# A nanobody interface on 4a-hydroxytetrahydrobiopterin dehydratase

The target, 4a-hydroxytetrahydrobiopterin dehydratase from Oceanospirillales, is represented by this sequence: MSQCLEETALQTALAAMPGWEHLLVDGADAIGKCWHFADFAGAFRMAEQVAALAEERNHHPRMTVDWGKLTILWWSHEAGGVTSADLQMAQGCDAISG

The starting binder is a 124-residue nanobody: QVQLQESGGGLVQAGGSLRLSCTVSGRTSSTGTMGWFRQAAGKGREFVAAMLLGNGRTYHTDSVKGRFTISKDSAKNTMYLQMNSLKPEDTAVYYCAHDNPSYDYFLASAYDNWGQGTQVTVSS

Folding the sequences together gives this model.
Amino acid sequence: MSQCLEETALQTALAAMPGWEHLLVDGADAIGKCWHFADFAGAFRMAEQVAALAEERNHHPRMTVDWGKLTILWWSHEAGGVTSADLQMAQGCDAISG
Amino acid sequence: QVQLQESGGGLVQAGGSLRLSCTVSGRTSSTGTMGWFRQAAGKGREFVAAMLLGNGRTYHTDSVKGRFTISKDSAKNTMYLQMNSLKPEDTAVYYCAHDNPSYDYFLASAYDNWGQGTQVTVSS
């Protein structure tokens, strides 16, 4: 069972993960990042790849697809915050974009 | 390209007030989102407040609600952040930012254009 990271551990992890930001979603700690694309189709293609990763790992994000942008938020609902699983998924997103 | 310049920072005693200004120049839009973020030493940029320029709707992070007010003067292409009842924990470099469009006004990574920052220091 993954447990929520302490504030210090979370901030340390984020320092090594460029572009990922700490925020609150309905009172729970979460991490988020926004990617930029030339058009809607590019953003949607990345969203499809992230969805496939999420299904493979059975851990799912909140995603928002806009013209030229994909926003992804990770947190573990049952834990009420950010766990190491969320960090691993975020790194998976970076690998997909890269 | 949009260019942003913050001003109005400084040293103030706790309980005091400051008004920050963000002057917008270059290829600007009457639409999009203007945001204020702050960065305390050793931390990432934190969302403070935002305004949707098309309809004037504003958003504030909970810790500043009731104390900070975002506004604009369209004739001067200037956005303001009125900061009242300042606390030592408000000490940070404050940045204004612009994006067009931005529905994720609370994420710094969603914004394309940034000012250089202005230091606000609140002494106890």
């Amino acid at each position: 069972m993954s447990q929520c990271l302490e504030e210090t551990a979370l901030q340390t992890a984020l320092a090594a993960m460029p572009g990922w930001e700490h925020l609150l979603v309905d009172g729970a700690d979460a991490i988020g990042k926004c990617w930029h694309f030339a058009d809607f189709a590019g953003a949607f293609r990345m969203a499809e790849q992230v969805a496939a990763l999420a299904e493979e790992r059975n851990h799912h994000p909140r995603m928002t697809v806009d013209w030229g942008k994909l926003t992804i938020l990770w947190w573990s609902h049952e834990a009420g915050g950010v766990t190491s699983a969320d960090l691993q998924m975020a790194q998976g997103c970076d690998a997909i974009s890269g | 390209q949009v260019q942003l310049q913050e001003s109005g920072g400084g040293l103030v005693q706790a309980g005091g007030s400051l008004r920050l200004s963000c002057t917008v120049s270059g290829r600007t839009s009457s639409t999009g989102t203007m945001g204020w973020f702050r960065q305390a030493a050793g931390k990432g940029r934190e969302f403070v407040a935002a305004m949707l320029l098309g309809n004037g709707r504003t958003y504030h992070t909970d810790s500043v609600k009731g104390r900070f007010t975002i506004s604009k003067d369209s004739a001067k292409n200037t956005m303001y952040l009125q900061m009242n009842s300042l606390k030592p924990e408000d000490t940070a470099v404050y940045y204004c930012a612009h994006d067009n469009p931005s529905y994720d006004y609370f994420l710094a990574s969603a914004y394309d254009n940034w000012g250089q920052g202005t230091q606000v220091t609140v002494s106890s």

The site lies mainly on target strands, where charged Glu21, Asp66 and Lys69 accompany Leu23, Cys34, His36 and Thr71. The nanobody meets it through its CDR3 loop. Residues are numbered sequentially along each chain, without an antibody numbering scheme. Every structure and binding effect described here is computed rather than measured. Each variant is built on the running best and compared with it.

## CDR3 and neighbouring CDR1

The first variant carries threonine in place of the binder's Ser102 and phenylalanine in place of Ser109, and the modelled interaction gets much weaker. Ser102 only grazes target Lys69, whereas Ser109 hydrogen-bonds to target Glu21, Cys34 and His36. The variant has no reliable placement. Losing the serine hydroxyl at 109 is a plausible cause, although the mutations are not separated.

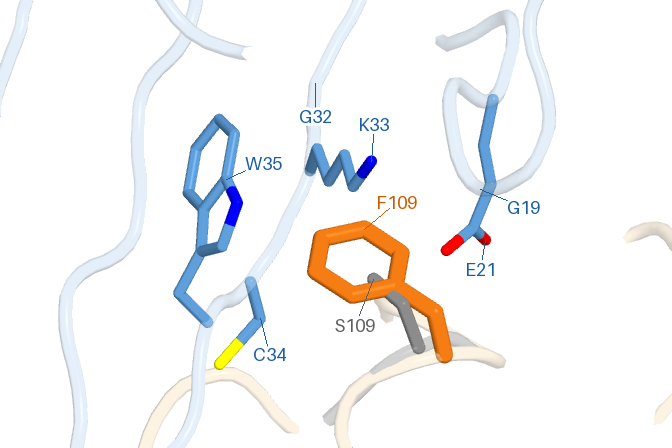
Phenylalanine (orange) in place of Ser109 (gray), laid onto the earlier pose near target Glu21, Lys33 and Cys34 (blue). These views use one predicted model apiece and draw its polar contacts as dashes; only those that persist from model to model count as bonds in the text.

Asparagine in place of binder Tyr103 leaves the modelled interaction about the same. The tyrosine rests against target Asp66 and the smaller asparagine scarcely reaches it, suggesting that this contact contributes little.

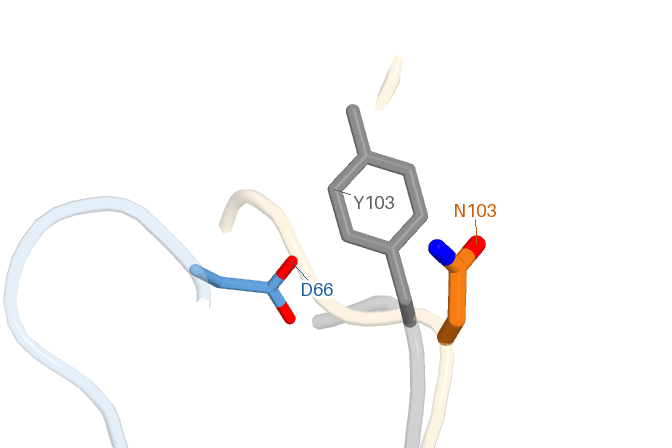
Asparagine in place of Tyr103, beside target Asp66.

With arginine in place of binder Ala108, the modelled interaction gets weaker. Alanine hydrogen-bonds to target Glu21 through its backbone. Arginine could complement that acid, yet the variant finds no dependable pose.

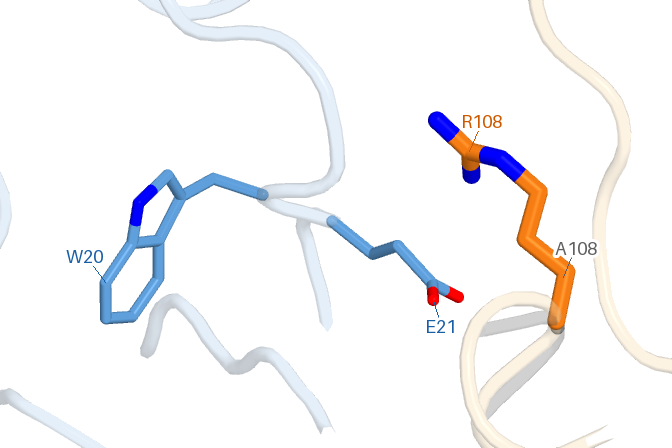
Arginine in place of Ala108, near target Trp20 and Glu21.

Isoleucine in place of Met34, in the binder's CDR1, barely alters the modelled interaction. Neither hydrophobic residue makes steady target contact, and a backbone hydrogen bond from binder Pro101 to target Lys69 disappears at no evident cost.

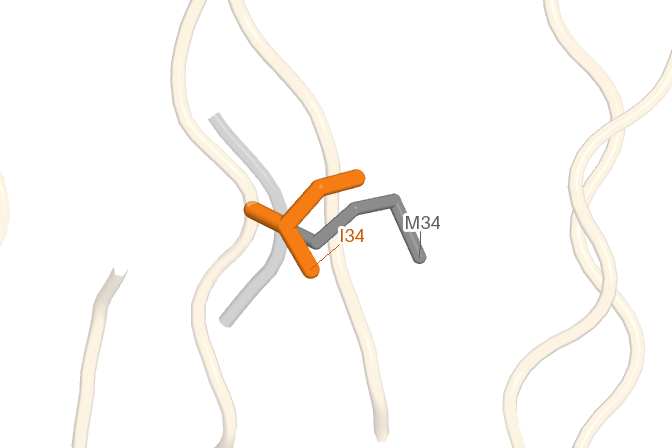
Isoleucine in place of Met34, with no target residue close enough to draw.

## The surface between Lys69 and Glu21

Glycine in place of binder Asp99, together with isoleucine in place of Leu107, makes the modelled interaction far weaker. Asp99 forms a salt bridge with target Lys69, while Leu107 lies against target Glu21, Leu23, Gly32 and Thr71. The pose becomes uncertain, and either the lost charge or the altered branching could contribute.

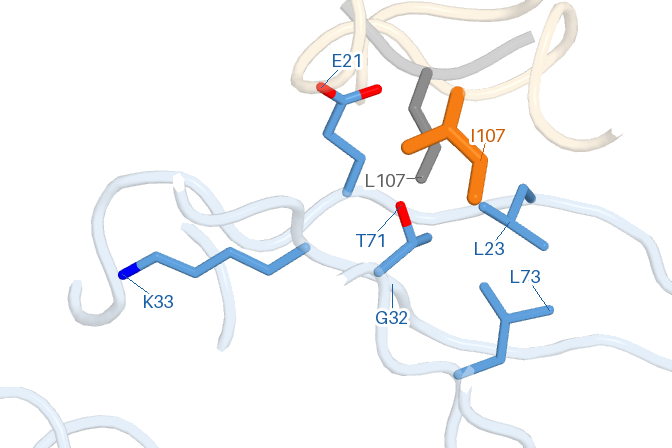
Isoleucine in place of Leu107, near target Glu21, Leu23, Gly32 and Thr71.

Glutamate in place of binder Ala110 also leaves the modelled interaction much weaker. Alanine touches target Cys34 and makes a backbone hydrogen bond to target Lys69. The glutamate variant cannot be placed reliably, so no new contacts explain the loss.

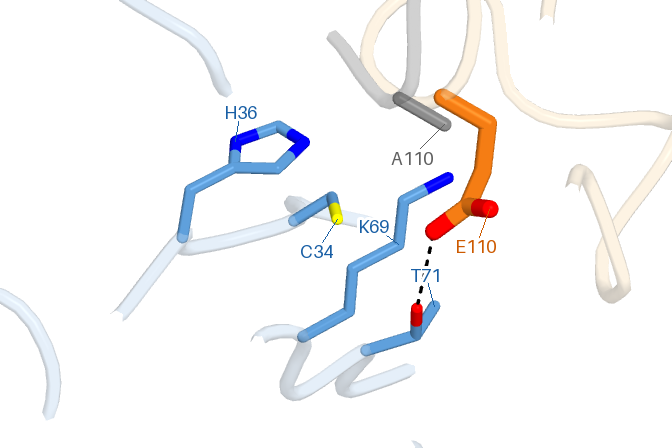
Glutamate in place of Ala110, near target Cys34, His36 and Lys69.

Proline in place of binder Asp99 weakens the modelled interaction sharply. It removes the carboxylate that pairs with target Lys69 and constrains the backbone, and either change may explain the lack of a settled pose.

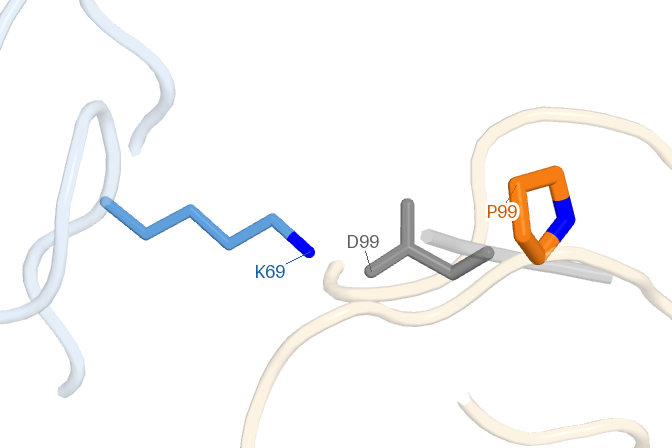
Proline in place of Asp99, laid onto the earlier pose beside target Lys69.

With histidine in place of binder Ser109, the modelled interaction is far weaker. No trustworthy pose emerges. The ring can form hydrogen bonds, but probably cannot reproduce those of the compact serine with target Glu21 and the Cys34 backbone.

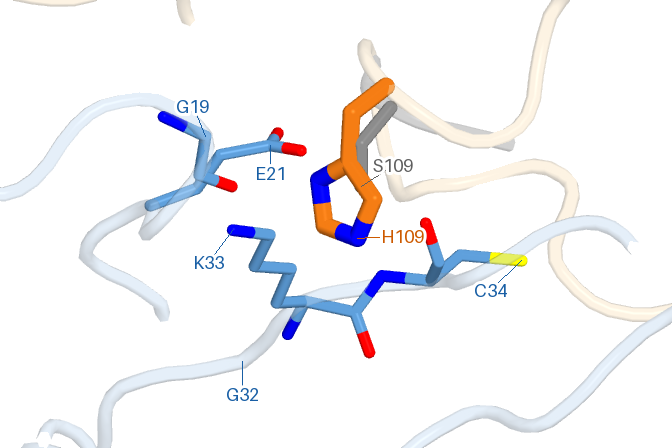
Histidine in place of Ser109, laid onto the earlier pose near target Glu21 and Cys34.

Glutamate in place of the same serine likewise makes the modelled interaction much weaker, again without a clear pose. It is longer than serine, cannot normally donate a side-chain hydrogen bond, and would bring a like charge toward target Glu21. The starting design remains the running best.

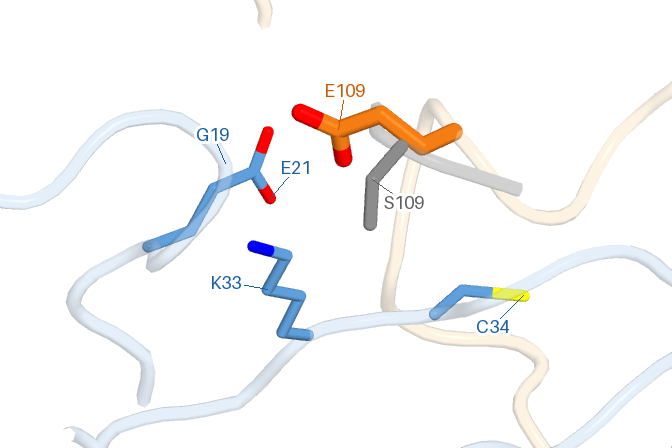
Glutamate in place of Ser109, near target Glu21 and Cys34.

## Around the edges of the contact surface

Glutamate in place of binder Ala110, now with phenylalanine in place of Tyr111, makes the modelled interaction stronger, and both mutations are carried forward. Glu110 keeps alanine's contacts with target Cys34 and Lys69, while neither aromatic residue at 111 steadily touches the target.

The contacts change elsewhere. Binder Ser102 gains a hydrogen bond to target Asp66, and binder Tyr105 meets target Leu23 and hydrogen-bonds to Arg62. Binder Pro101, Tyr103 and Asp104 lose their respective links to target Lys69, Asp66 and Thr71. Since Glu110 alone is unfavorable, Phe111 may let the loop settle differently, but it is never tested by itself.

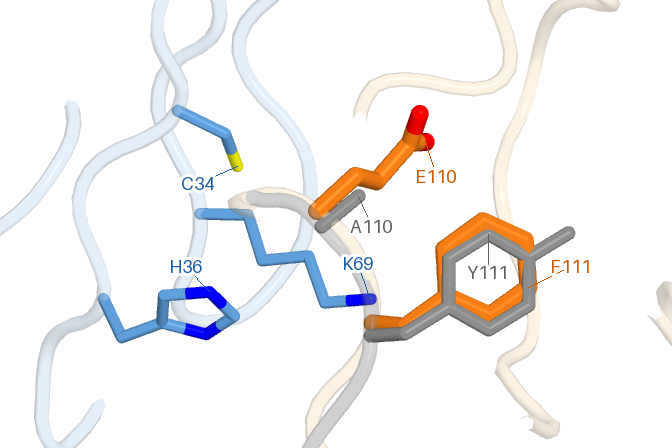
Glutamate in place of Ala110 and phenylalanine in place of Tyr111, with target Cys34, His36 and Lys69.

With proline in place of binder Asp104, the modelled interaction gets stronger again, giving a new running best. Neither residue has a steady target contact in this background. However, binder Ser102 adds a backbone hydrogen bond to target Asp66, while Tyr105 trades its hydrogen bond to target Arg62 for one to Thr64 and settles against Thr71. Proline may brace the loop in this shape. It also removes an acid that lies near target Asp66 in the starting design.

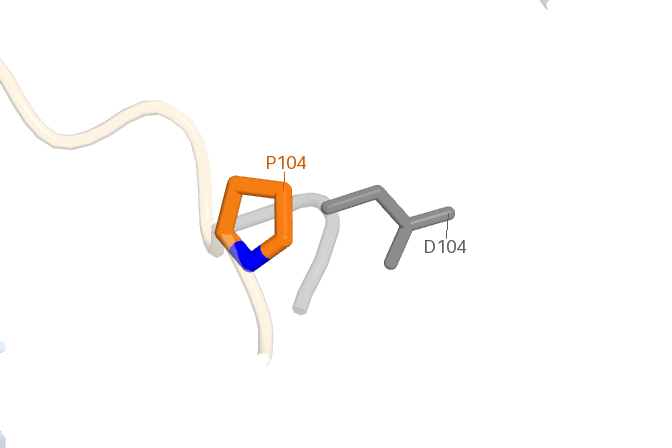
Proline in place of Asp104, with no target residue near enough to show.

Isoleucine in place of binder Met34, tried on this new background, leaves the modelled interaction essentially unchanged. The position still makes no steady target contact, and methionine stays.

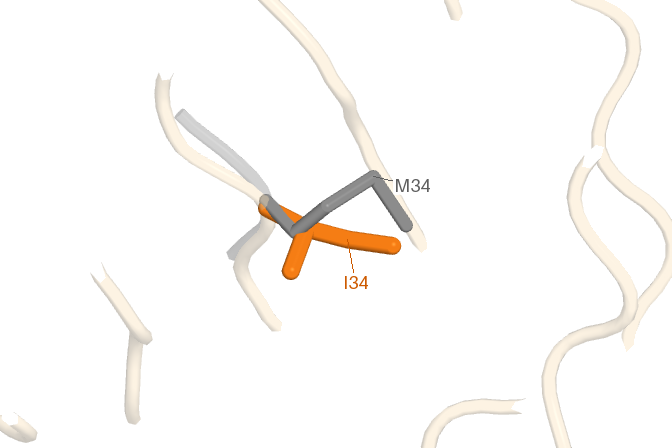
Isoleucine in place of Met34, with no target residue in drawing range.

The next variant has serine in place of binder Asp99, and its modelled interaction is weaker. The salt bridge to target Lys69 becomes a neutral hydrogen bond. Binder Glu110 gains a hydrogen bond to target Thr71, but Ser102 loses its bonds to target Asp66. Polarity alone seems a poor substitute for charge at 99.

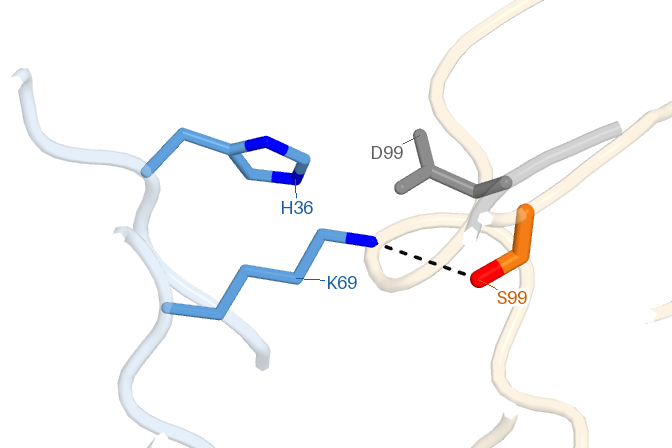
Serine in place of Asp99, near target His36 and Lys69.

## Positions 107 to 109, Asp99 and CDR1

Glycine in place of binder Leu107 makes the modelled interaction far weaker. Leucine here covers target Glu21, Leu23, Gly32 and Lys33. Glycine offers no side chain for that patch and loosens the backbone, which probably explains why no convincing pose remains.

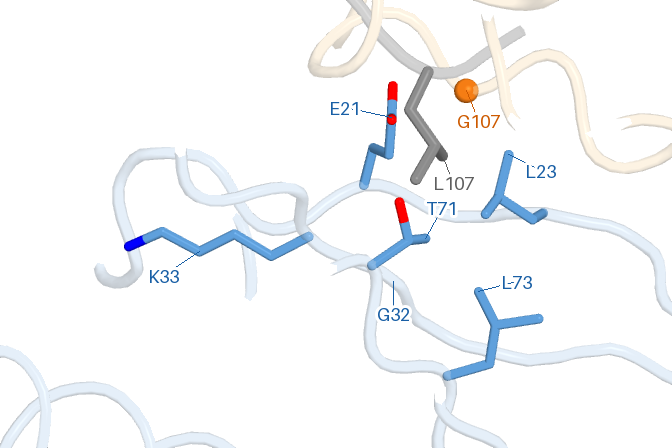
Glycine in place of Leu107, near target Glu21, Leu23, Gly32 and Lys33.

When arginine in place of binder Ala108 is combined with glycine in place of Ser109, the modelled interaction gets much weaker. Arg108 keeps the backbone bond to target Glu21 and adds packing and a salt bridge with it. Gly109 retains the backbone bonds to target Glu21 and His36 but loses serine's side-chain bonds and its contact with Cys34. The pose shifts, and binder Tyr105 leaves target Thr64 and Thr71. Both mutations may contribute.

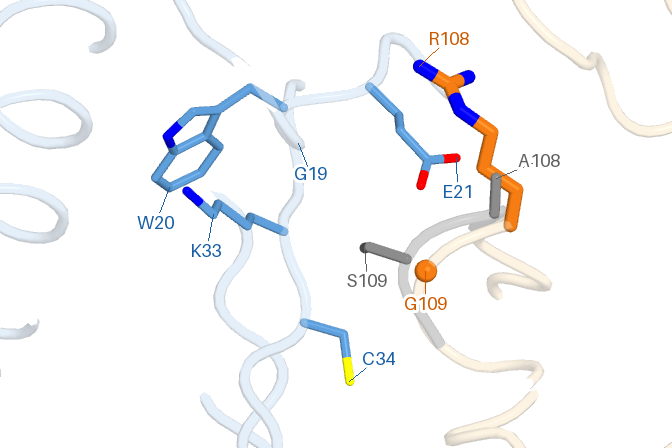
Arginine in place of Ala108 and glycine in place of Ser109, near target Glu21 and Cys34.

Arginine in place of binder Ser109 greatly weakens the modelled interaction and leaves the pose unresolved. Its charge complements target Glu21, but like the other large replacements it presumably cannot fit where serine bonds to Glu21 and Cys34.

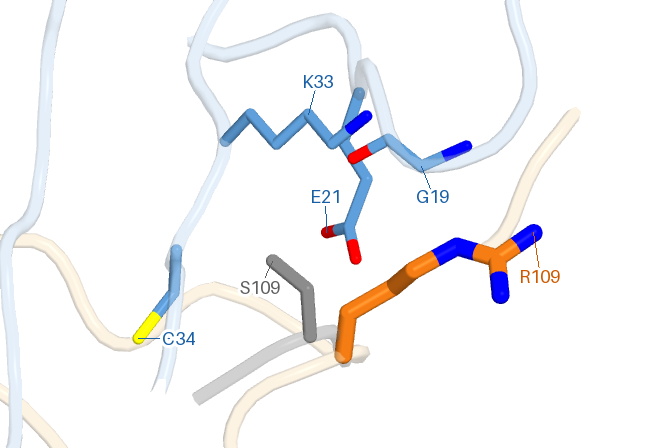
Arginine in place of Ser109, near target Glu21, Lys33 and Cys34.

With glycine alone in place of binder Asp99, the modelled interaction gets weaker. The salt bridge to target Lys69 vanishes and the pose moves. Binder Ser102 loses its backbone bond to target Asp66, and Tyr105 exchanges target Thr64 and Thr71 for Val25. New links from binder Lys43 to target Glu7 and from the binder's Asn100 backbone to target Lys69 do not compensate, suggesting that Asp99 helps position the loop.

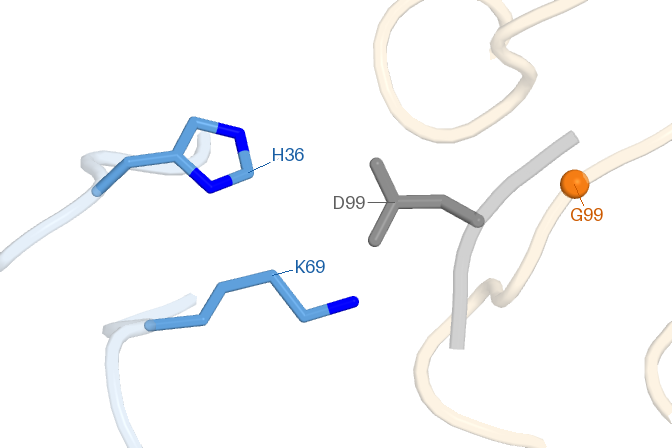
Glycine in place of Asp99, near target His36 and Lys69.

Lysine in place of binder Ala108 yields a weaker modelled interaction. It preserves the backbone bond to target Glu21 and adds packing and a salt bridge there, while binder Tyr103 reaches target Thr64. These gains do not explain the decline, though the cost of ordering a long side chain may.

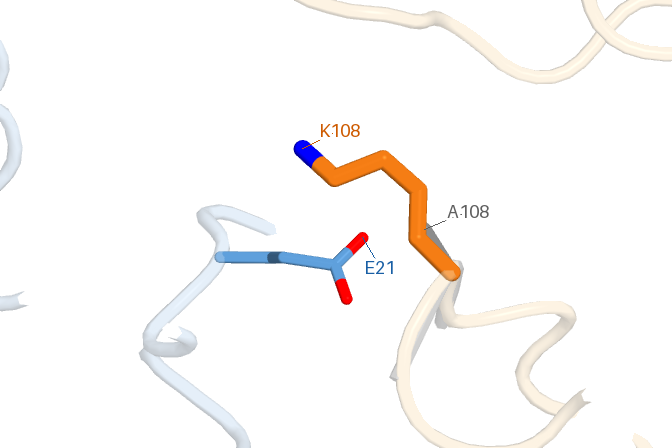
Lysine in place of Ala108, beside target Glu21.

With serine in place of the binder's Gly32, in CDR1, the modelled interaction gets stronger, and the mutation is kept. Neither residue steadily contacts the target, so any explanation is indirect: serine might restrain a flexible backbone.

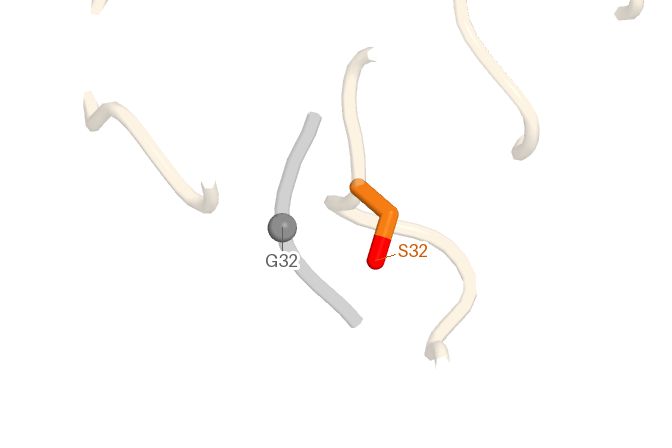
Serine in place of binder Gly32, with no target residue close enough to draw.

## The whole interface

The best design overall carries Ser32, Pro104, Glu110 and Phe111: QVQLQESGGGLVQAGGSLRLSCTVSGRTSSTSTMGWFRQAAGKGREFVAAMLLGNGRTYHTDSVKGRFTISKDSAKNTMYLQMNSLKPEDTAVYYCAHDNPSYPYFLASEFDNWGQGTQVTVSS

Its modelled interaction is far stronger than that of the starting design, although the predicted interface is only moderately confident.

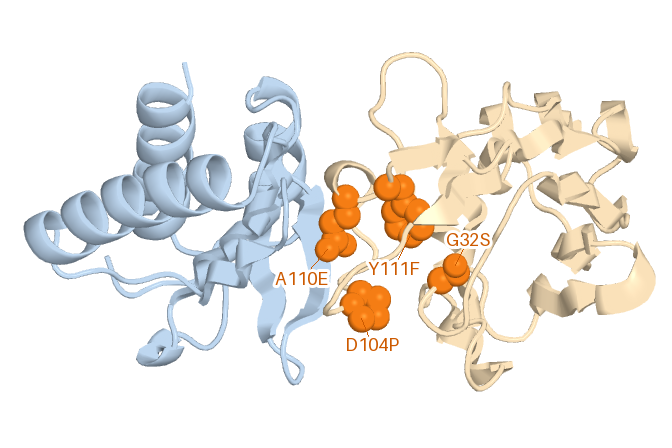
The final complex, with the target pale blue, the binder pale orange and side chains that differ from the start as orange spheres.

The predictions favor a CDR3 with a small hydroxyl side chain at 109, bonding to target Glu21 and the Cys34 backbone, between alanine at 108 and a residue at 110 whose backbone reaches target Lys69. They favor leucine at 107 over the patch around target Leu23, and aspartate at 99 opposite target Lys69, which also pairs with binder Asp112 in the final model. Binder Ser102 supplies a hydrogen bond to target Asp66, while Tyr105 lies against target Leu23, Thr71 and Leu73 and bonds to Thr64. Proline at 104 and serine at 32 appear to help without steady contact, and glutamate at 110 is favored only alongside Phe111.

The changes to avoid, by the same predictions, are bulk at 109, removal of the side chain at 107, loss of the charge at 99, and long basic residues at 108, even when they form a salt bridge with target Glu21.